The target is the Roadblock/LAMTOR2 domain-containing protein from Zetaproteobacteria.

Target sequence: MATKQEKIDAVLNELKMATSDIKGLGVISPDGMMIADHLGGDQGDAAAAMGAALGSLAKRVTTTLKVGEFQEVNIRGTNAGILLFDIESRAALIITVSKGANLGLVLLEARQAQSQLGQII

Starting binder sequence: NLKGKSLRELVEEELEEMGFEDDNTYARLFKTFLVIHRQIAQFIKAGDFDADELEREAFDYLDENFPNLDDAQRLIKDVAKDVLEMLIRRNAQ

The two are predicted to dock like this:
Amino acid sequence: MATKQEKIDAVLNELKMATSDIKGLGVISPDGMMIADHLGGDQGDAAAAMGAALGSLAKRVTTTLKVGEFQEVNIRGTNAGILLFDIESRAALIITVSKGANLGLVLLEARQAQSQLGQII
Amino acid sequence: NLKGKSLRELVEEELEEMGFEDDNTYARLFKTFLVIHRQIAQFIKAGDFDADELEREAFDYLDENFPNLDDAQRLIKDVAKDVLEMLIRRNAQ
């Protein structure tokens, strides 16, 4: 049987291969620690801490404005994009995407990964 | 204390090394949060810390250094505290 970590890494590897528009992937805990770090480079700690803060703020927004439970955030920069998907309030999936990414495909594949991660975590 | 230094001392040392080239309050809040988070993670890795004391030091630092915030800035400080509290409490011995 694959370990929990091996299952998480396999989901991220599959997602990475689903489209070339995905540049980096991470699974973070609500306390801002990396559960799995496929971002590449040396910014994983900062990304996890900032991702947790973003998720916490997003949850406050959705609760305050009464739109239901937080599910996802899409941040578009001029050079790239960042997506954050809630995983049953136990974790979050961070995705970095290239400029001009096919967001429809990325979102479709990300939601499948989100569901799979929810069954593992 | 890590290497004989408090959380405050470690945070102040790292912030001095980084500098505050971004003058707006949000940038200062985010940089400070990242430094505090990193240092607390080091205390947790070392495994010998008092959770109540560490939380108090972290929160006091944020409150002392960011005292006169508008509503939006205060919300960001509160979000930072939420994440730091979870980091400390979920990893308390």

Structures and outcomes here are computed, not measured: each change in binding reflects how a structure prediction model rates that variant's interface.

### Step 1: L34F and H37M

Both substitutions sit on the binder's helix 2. L34 packs against the target's M50. H37 hydrogen-bonds to the backbone of D31 and G32 and rests on G32 and A49. The pair comes out far behind the starting design in the prediction, so the starting design remains the incumbent. The model does not settle on a trustworthy placement for either new side chain, so no new contacts can be read. Methionine cannot replace histidine's side-chain hydrogen bonds, which may contribute, but the two changes are not separated.

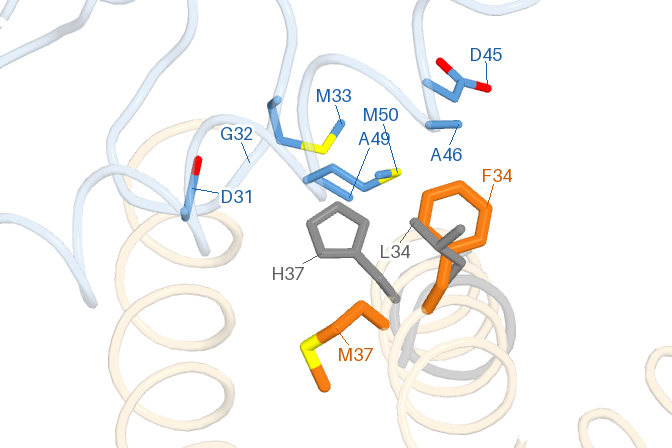
Close-up of L34F and H37M, with the old side chains in gray, the new ones in orange and target residues including D31, G32, A49 and M50 in blue. Each close-up shows one of several predicted models, with close polar atoms joined by dashes; the description keeps to bonds found in a majority of the models.

### Step 2: D71P and N91H

Both positions are on helix 4 of the binder. D71 has no steady contact with the target, while N91, near the helix's end, hydrogen-bonds to the target's D31. Predicted affinity increases, and the double variant becomes the incumbent. H91 keeps the hydrogen bond to D31, P71 still touches nothing, and H37 loses its bond to the G32 backbone. These contacts do not explain the gain, and neither substitution can be credited alone.

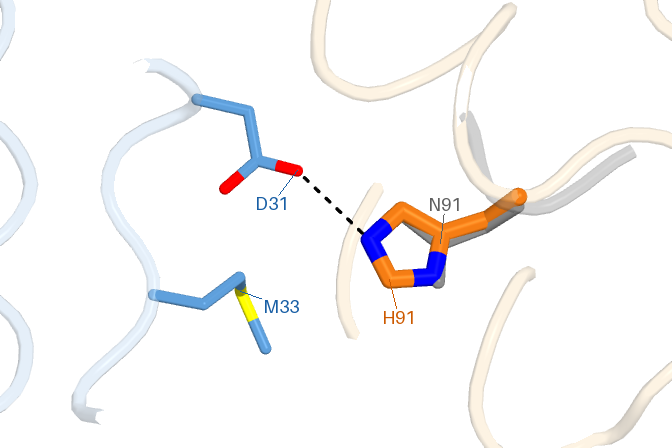
Close-up of N91H beside target residues D31 and M33.

### Step 3: L87N

L87, on helix 4, packs on the target's D31 and M33. Replacing it with asparagine is expected to reduce affinity greatly, and the incumbent stays. N87 does gain hydrogen bonds to D31, both to its backbone and to its side chain, and H37 regains its bond to the G32 backbone. But the packing on M33 is gone, and so is H91's bond to D31. Probably the polar side chain gives up nonpolar contact that the new hydrogen bonds do not repay.

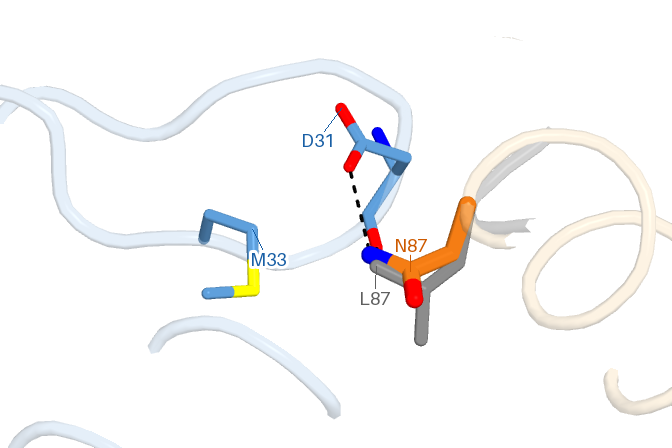
Close-up of L87N beside target residues D31 and M33.

### Step 4: V79F, L87M and H91I

All three substitutions fall on helix 4. V79 packs on the target's A53 and L57, L87 on D31 and M33, and H91 hydrogen-bonds to D31. In the prediction the triple variant lands far behind the incumbent, which is kept. None of the new side chains has a reliable modelled position. Isoleucine cannot make H91's side-chain hydrogen bond, a plausible part of the loss, though the larger F79 or the altered L87 could matter as much.

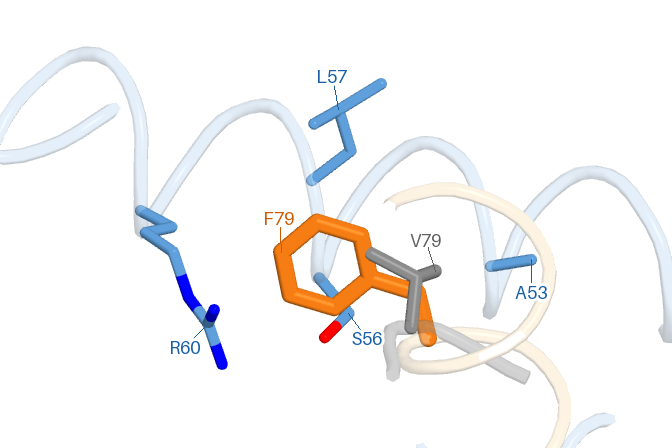
Close-up of V79F beside target residues A53, S56, L57 and R60.

### Step 5: A80F

A80 lies on helix 4 next to V79 and has no steady contact with the target. With phenylalanine there, the design comes out ahead in the prediction and becomes the incumbent. F80 now packs on the target's A53, and the neighboring L75 and V79 both pack on R60. As this is a single substitution, the gain belongs to it; the likely reason is the added nonpolar surface against A53.

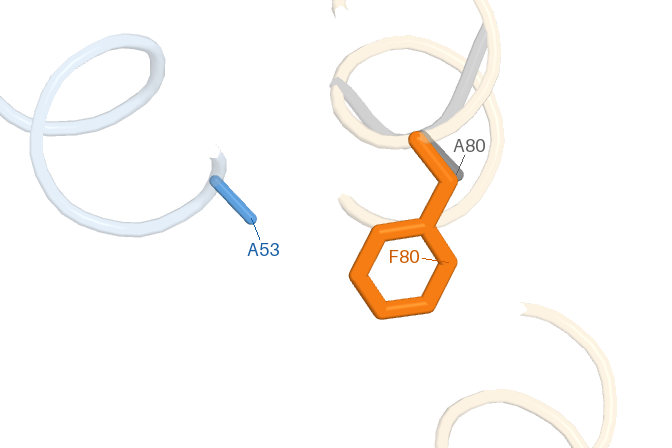
Close-up of A80F beside target residue A53.

### Step 6: R8K and M86K

R8, on helix 1, has no steady contact with the target. M86, on helix 4, packs on the target's P30 and D31. Predicted affinity is essentially unchanged, so the substitutions are not carried forward. K8 remains without contact, and K86 packs on the same two residues as before. Lysine's long chain can still cover P30, and its positive charge should be tolerated near the acidic D31.

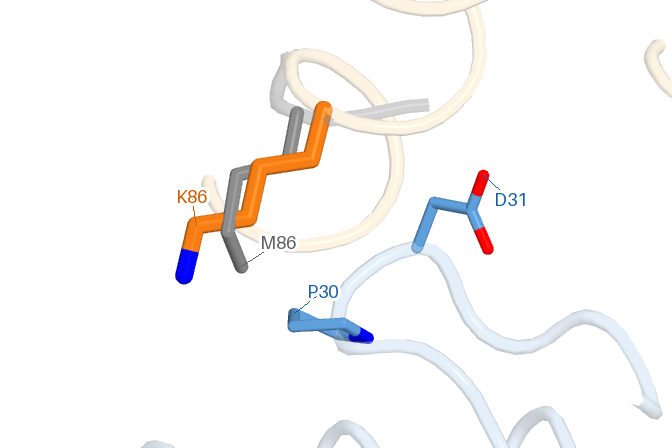
Close-up of M86K beside target residues P30 and D31.

### Step 7: L34K, L75K and M86F

L34 now packs on the target's A46 as well as M50, L75 packs on L57 and R60, and M86 on P30 and D31. The combination is expected to reduce affinity sharply, and the incumbent holds. The model offers no dependable position for any of the three new side chains. Two lysines in place of leucines put charge where there was nonpolar contact, a likely source of trouble, but the step cannot divide the loss among them.

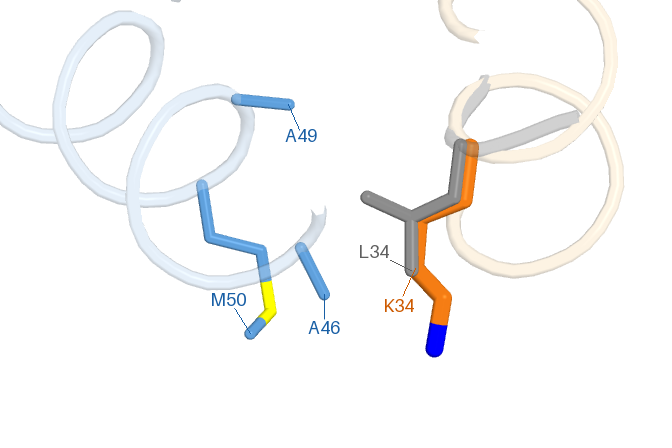
Close-up of L34K beside target residues A46, A49 and M50.

### Step 8: L34W and L75A

The same two leucines change again, this time without adding charge: L34, which touches A46 and M50, and L75, which touches L57 and R60. Predicted affinity decreases by a wide margin, leaving the incumbent in place. W34 keeps its packing on A46 but loses M50, while A75 has no steady contact at all. Lost nonpolar contact at both positions fits the result, though their shares are unknown.

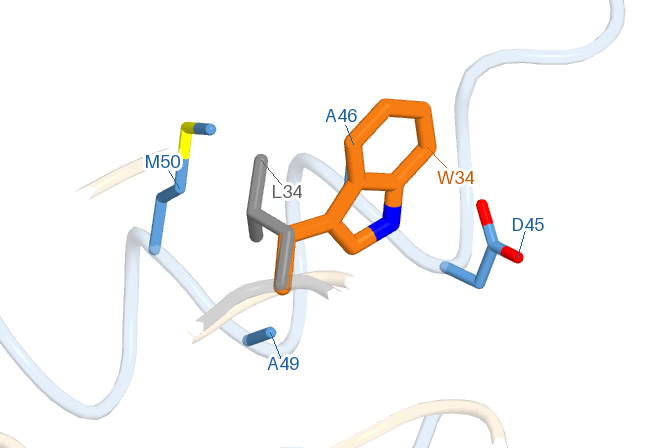
Close-up of L34W beside target residues D45, A46, A49 and M50.

### Step 9: L75K

Here L75 changes alone, from a leucine packed on the target's L57 and R60 to a lysine. The variant comes out far behind in the prediction, and the incumbent is retained. K75 loses L57 and makes only marginal contact with R60. The single substitution shows that lysine is costly here, probably because it gives up nonpolar packing and brings a positive charge near an arginine.

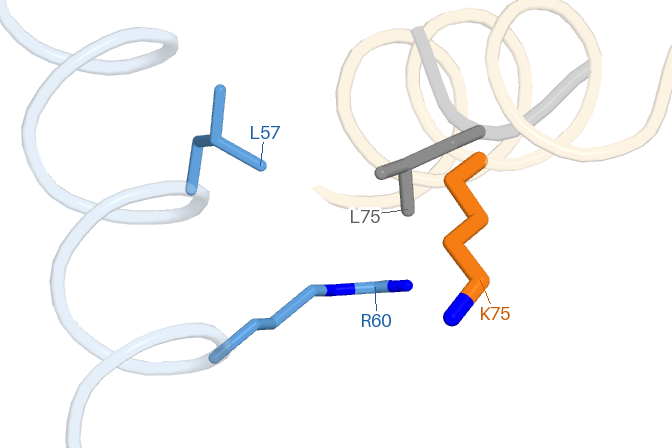
Close-up of L75K beside target residues L57 and R60.

### Step 10: M18Q, F30L and A41K

M18, on helix 1, has no steady contact with the target. On helix 2, F30 only grazes M50, and A41 packs on M33. Together the three substitutions are expected to enhance affinity, and the variant becomes the incumbent. L30 now packs on M50, and K41 keeps M33 while adding a salt bridge with D45; Q18 still touches nothing. The opposite charges of K41 and D45 offer a likely reason, but the better-packed L30 may contribute too.

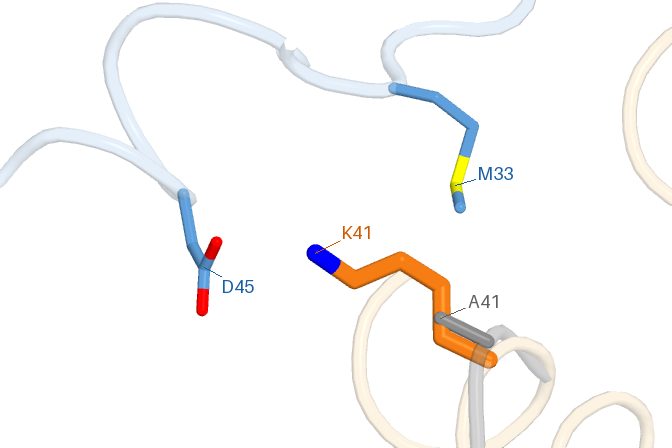
Close-up of A41K beside target residues M33 and D45.

### Step 11: K41F and F80Y

K41 packs on the target's M33 and forms the salt bridge with D45; F80 packs on A53. With both replaced, the design falls far behind the incumbent in the prediction and is set aside. F41 still packs on M33 but has no charge to pair with D45, and Y80 still packs on A53. The lost salt bridge is the clearest change in contacts, though the added hydroxyl at position 80 could also weigh in.

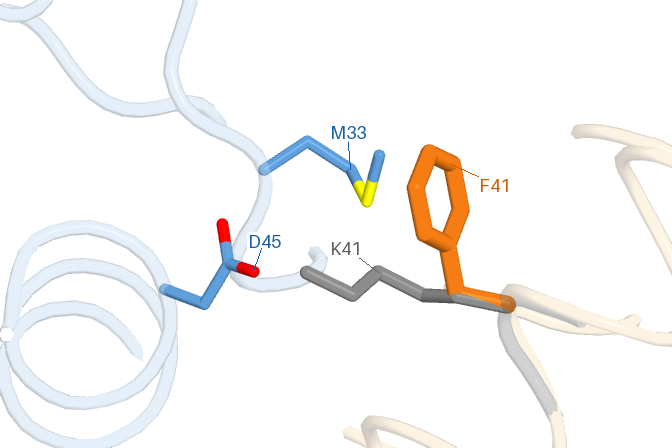
Close-up of K41F beside target residues M33 and D45.

### Step 12: K41R and M86K

Position 41 changes from one positive side chain to another, while M86, packed on P30 and D31, again becomes lysine. The prediction puts this variant level with the incumbent, which stays. R41 keeps the salt bridge with D45 and packs on both D45 and M33; K86 still packs on P30 and D31. Retained charge at 41 and retained contacts at 86 fit the unchanged outcome.

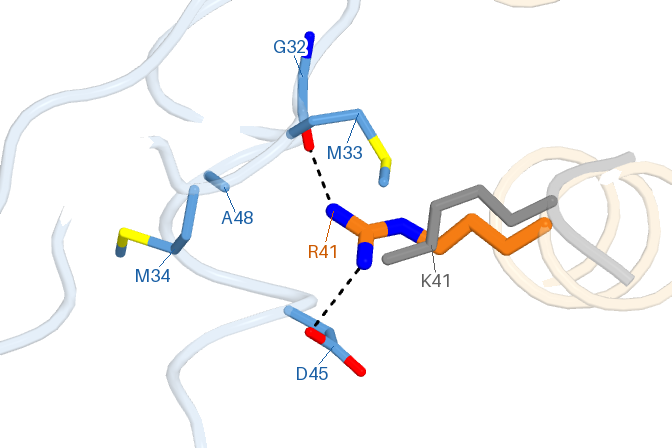
Close-up of K41R beside target residues including M33 and D45.

### Step 13: D78N

D78, on helix 4, makes only slight contact with the target's R60. Changing it to asparagine leaves predicted affinity about where it was, and the incumbent stands. N78 has the same slight contact. Removing the negative charge seems to cost little, perhaps because D78 is not in a salt bridge with R60; D82 is.

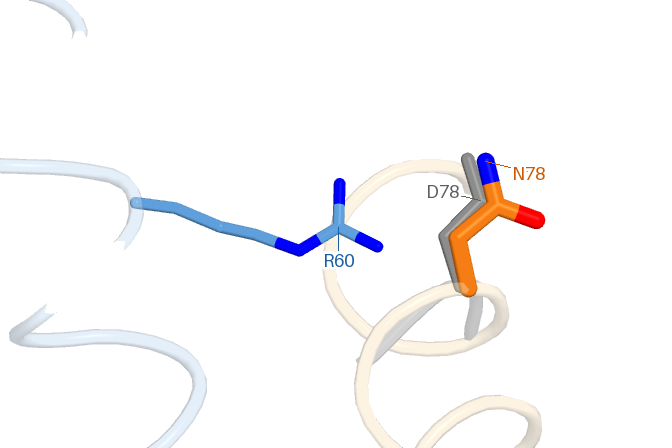
Close-up of D78N beside target residue R60.

### Step 14: M86I and L87D

These neighbors on helix 4 both face the target's loop: M86 packs on P30 and D31, L87 on D31 and M33. Predicted affinity decreases greatly, and the incumbent is unchanged. Neither new side chain can be placed with confidence. An aspartate at 87 would bring negative charge toward the acidic D31, a likely problem, but the contribution of I86 remains unresolved.

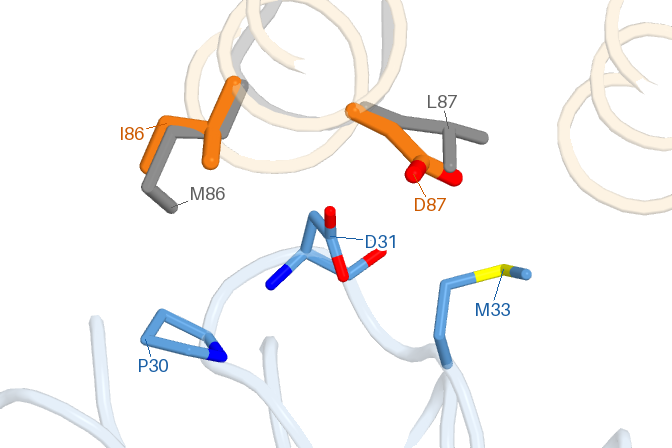
Close-up of M86I and L87D beside target residues P30, D31 and M33.

### Step 15: I76V, F80N and L87F

On helix 4, I76 lightly touches the target's L57, F80 packs on A53, and L87 packs on D31 and M33. The trio is expected to reduce affinity by a large amount, so the incumbent remains. V76 loses its contact, and N80 only skims A53. F87 still packs on D31 and M33, and V79 adds packing on S56. Weakened nonpolar contact at 80 is a reasonable suspect, but no single substitution can be blamed.

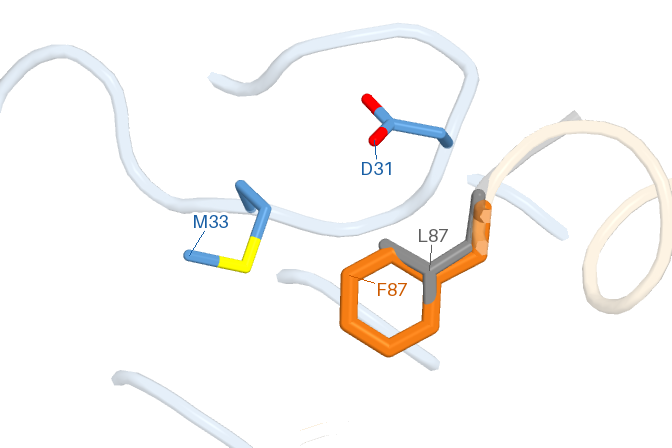
Close-up of L87F beside target residues D31 and M33.

### Step 16: D78G

D78, with its slight contact to R60, now becomes glycine, which removes the side chain entirely. The variant comes out even with the incumbent in the prediction, and the incumbent is kept. G78 makes a hydrogen bond to R60 through its own backbone. As with asparagine, the result suggests that little depends on the side chain here.

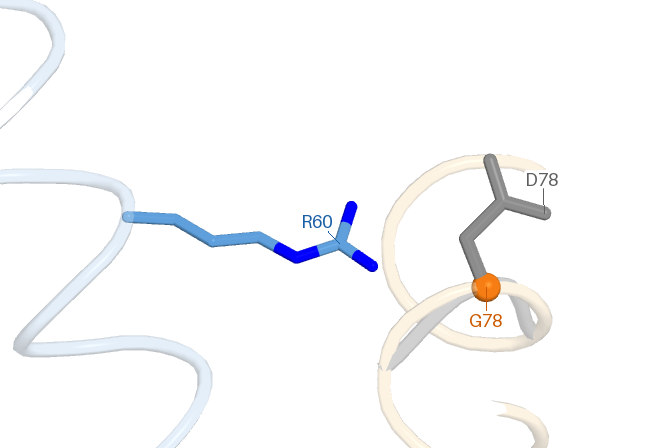
Close-up of D78G beside target residue R60.

### The final design

The best design overall is the incumbent from step 10. It carries D71P, N91H, A80F, M18Q, F30L and A41K, and its predicted affinity is far above that of the starting design.

Final binder sequence: NLKGKSLRELVEEELEEQGFEDDNTYARLLKTFLVIHRQIKQFIKAGDFDADELEREAFDYLDENFPNLDPAQRLIKDVFKDVLEMLIRRHAQ

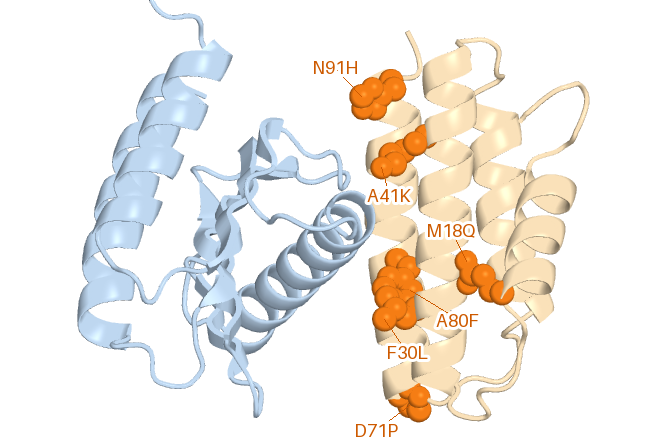
The whole final complex, with the target in pale blue, the binder in pale orange and the side chains that differ from the start as orange spheres.

### What this target wants from a binder

The predictions favor two binder helices that bring nonpolar side chains to the target's helical surface and loop, with charge placed at the edges. Position 75 should stay leucine against L57: lysine alone is costly, and alanine fails in company. Position 87 also favors leucine, against D31 and M33. Asparagine fails alone, while methionine, aspartate and phenylalanine appear only in losing combinations. Leucine at 34, over M50, looks worth keeping, though no replacement was tested alone.

At 80, phenylalanine against A53 is a clear gain over alanine; tyrosine and asparagine remain unresolved. Position 41 favors a positive side chain that can pair with D45, and lysine and arginine look interchangeable. Position 86 accepts methionine or lysine beside P30 and D31. At 91, a side chain that hydrogen-bonds to D31 seems sensible, and H37's bond to the loop backbone is likewise worth preserving, though neither is proven in isolation. Position 78 is permissive.

F33, V83 and D82, which pairs with R60, hold their contacts in the final model but were never varied, so their importance is inferred only from those contacts. Above all, avoid giving up nonpolar packing for a new polar contact, and avoid positive charge beside R60 or negative charge beside D31.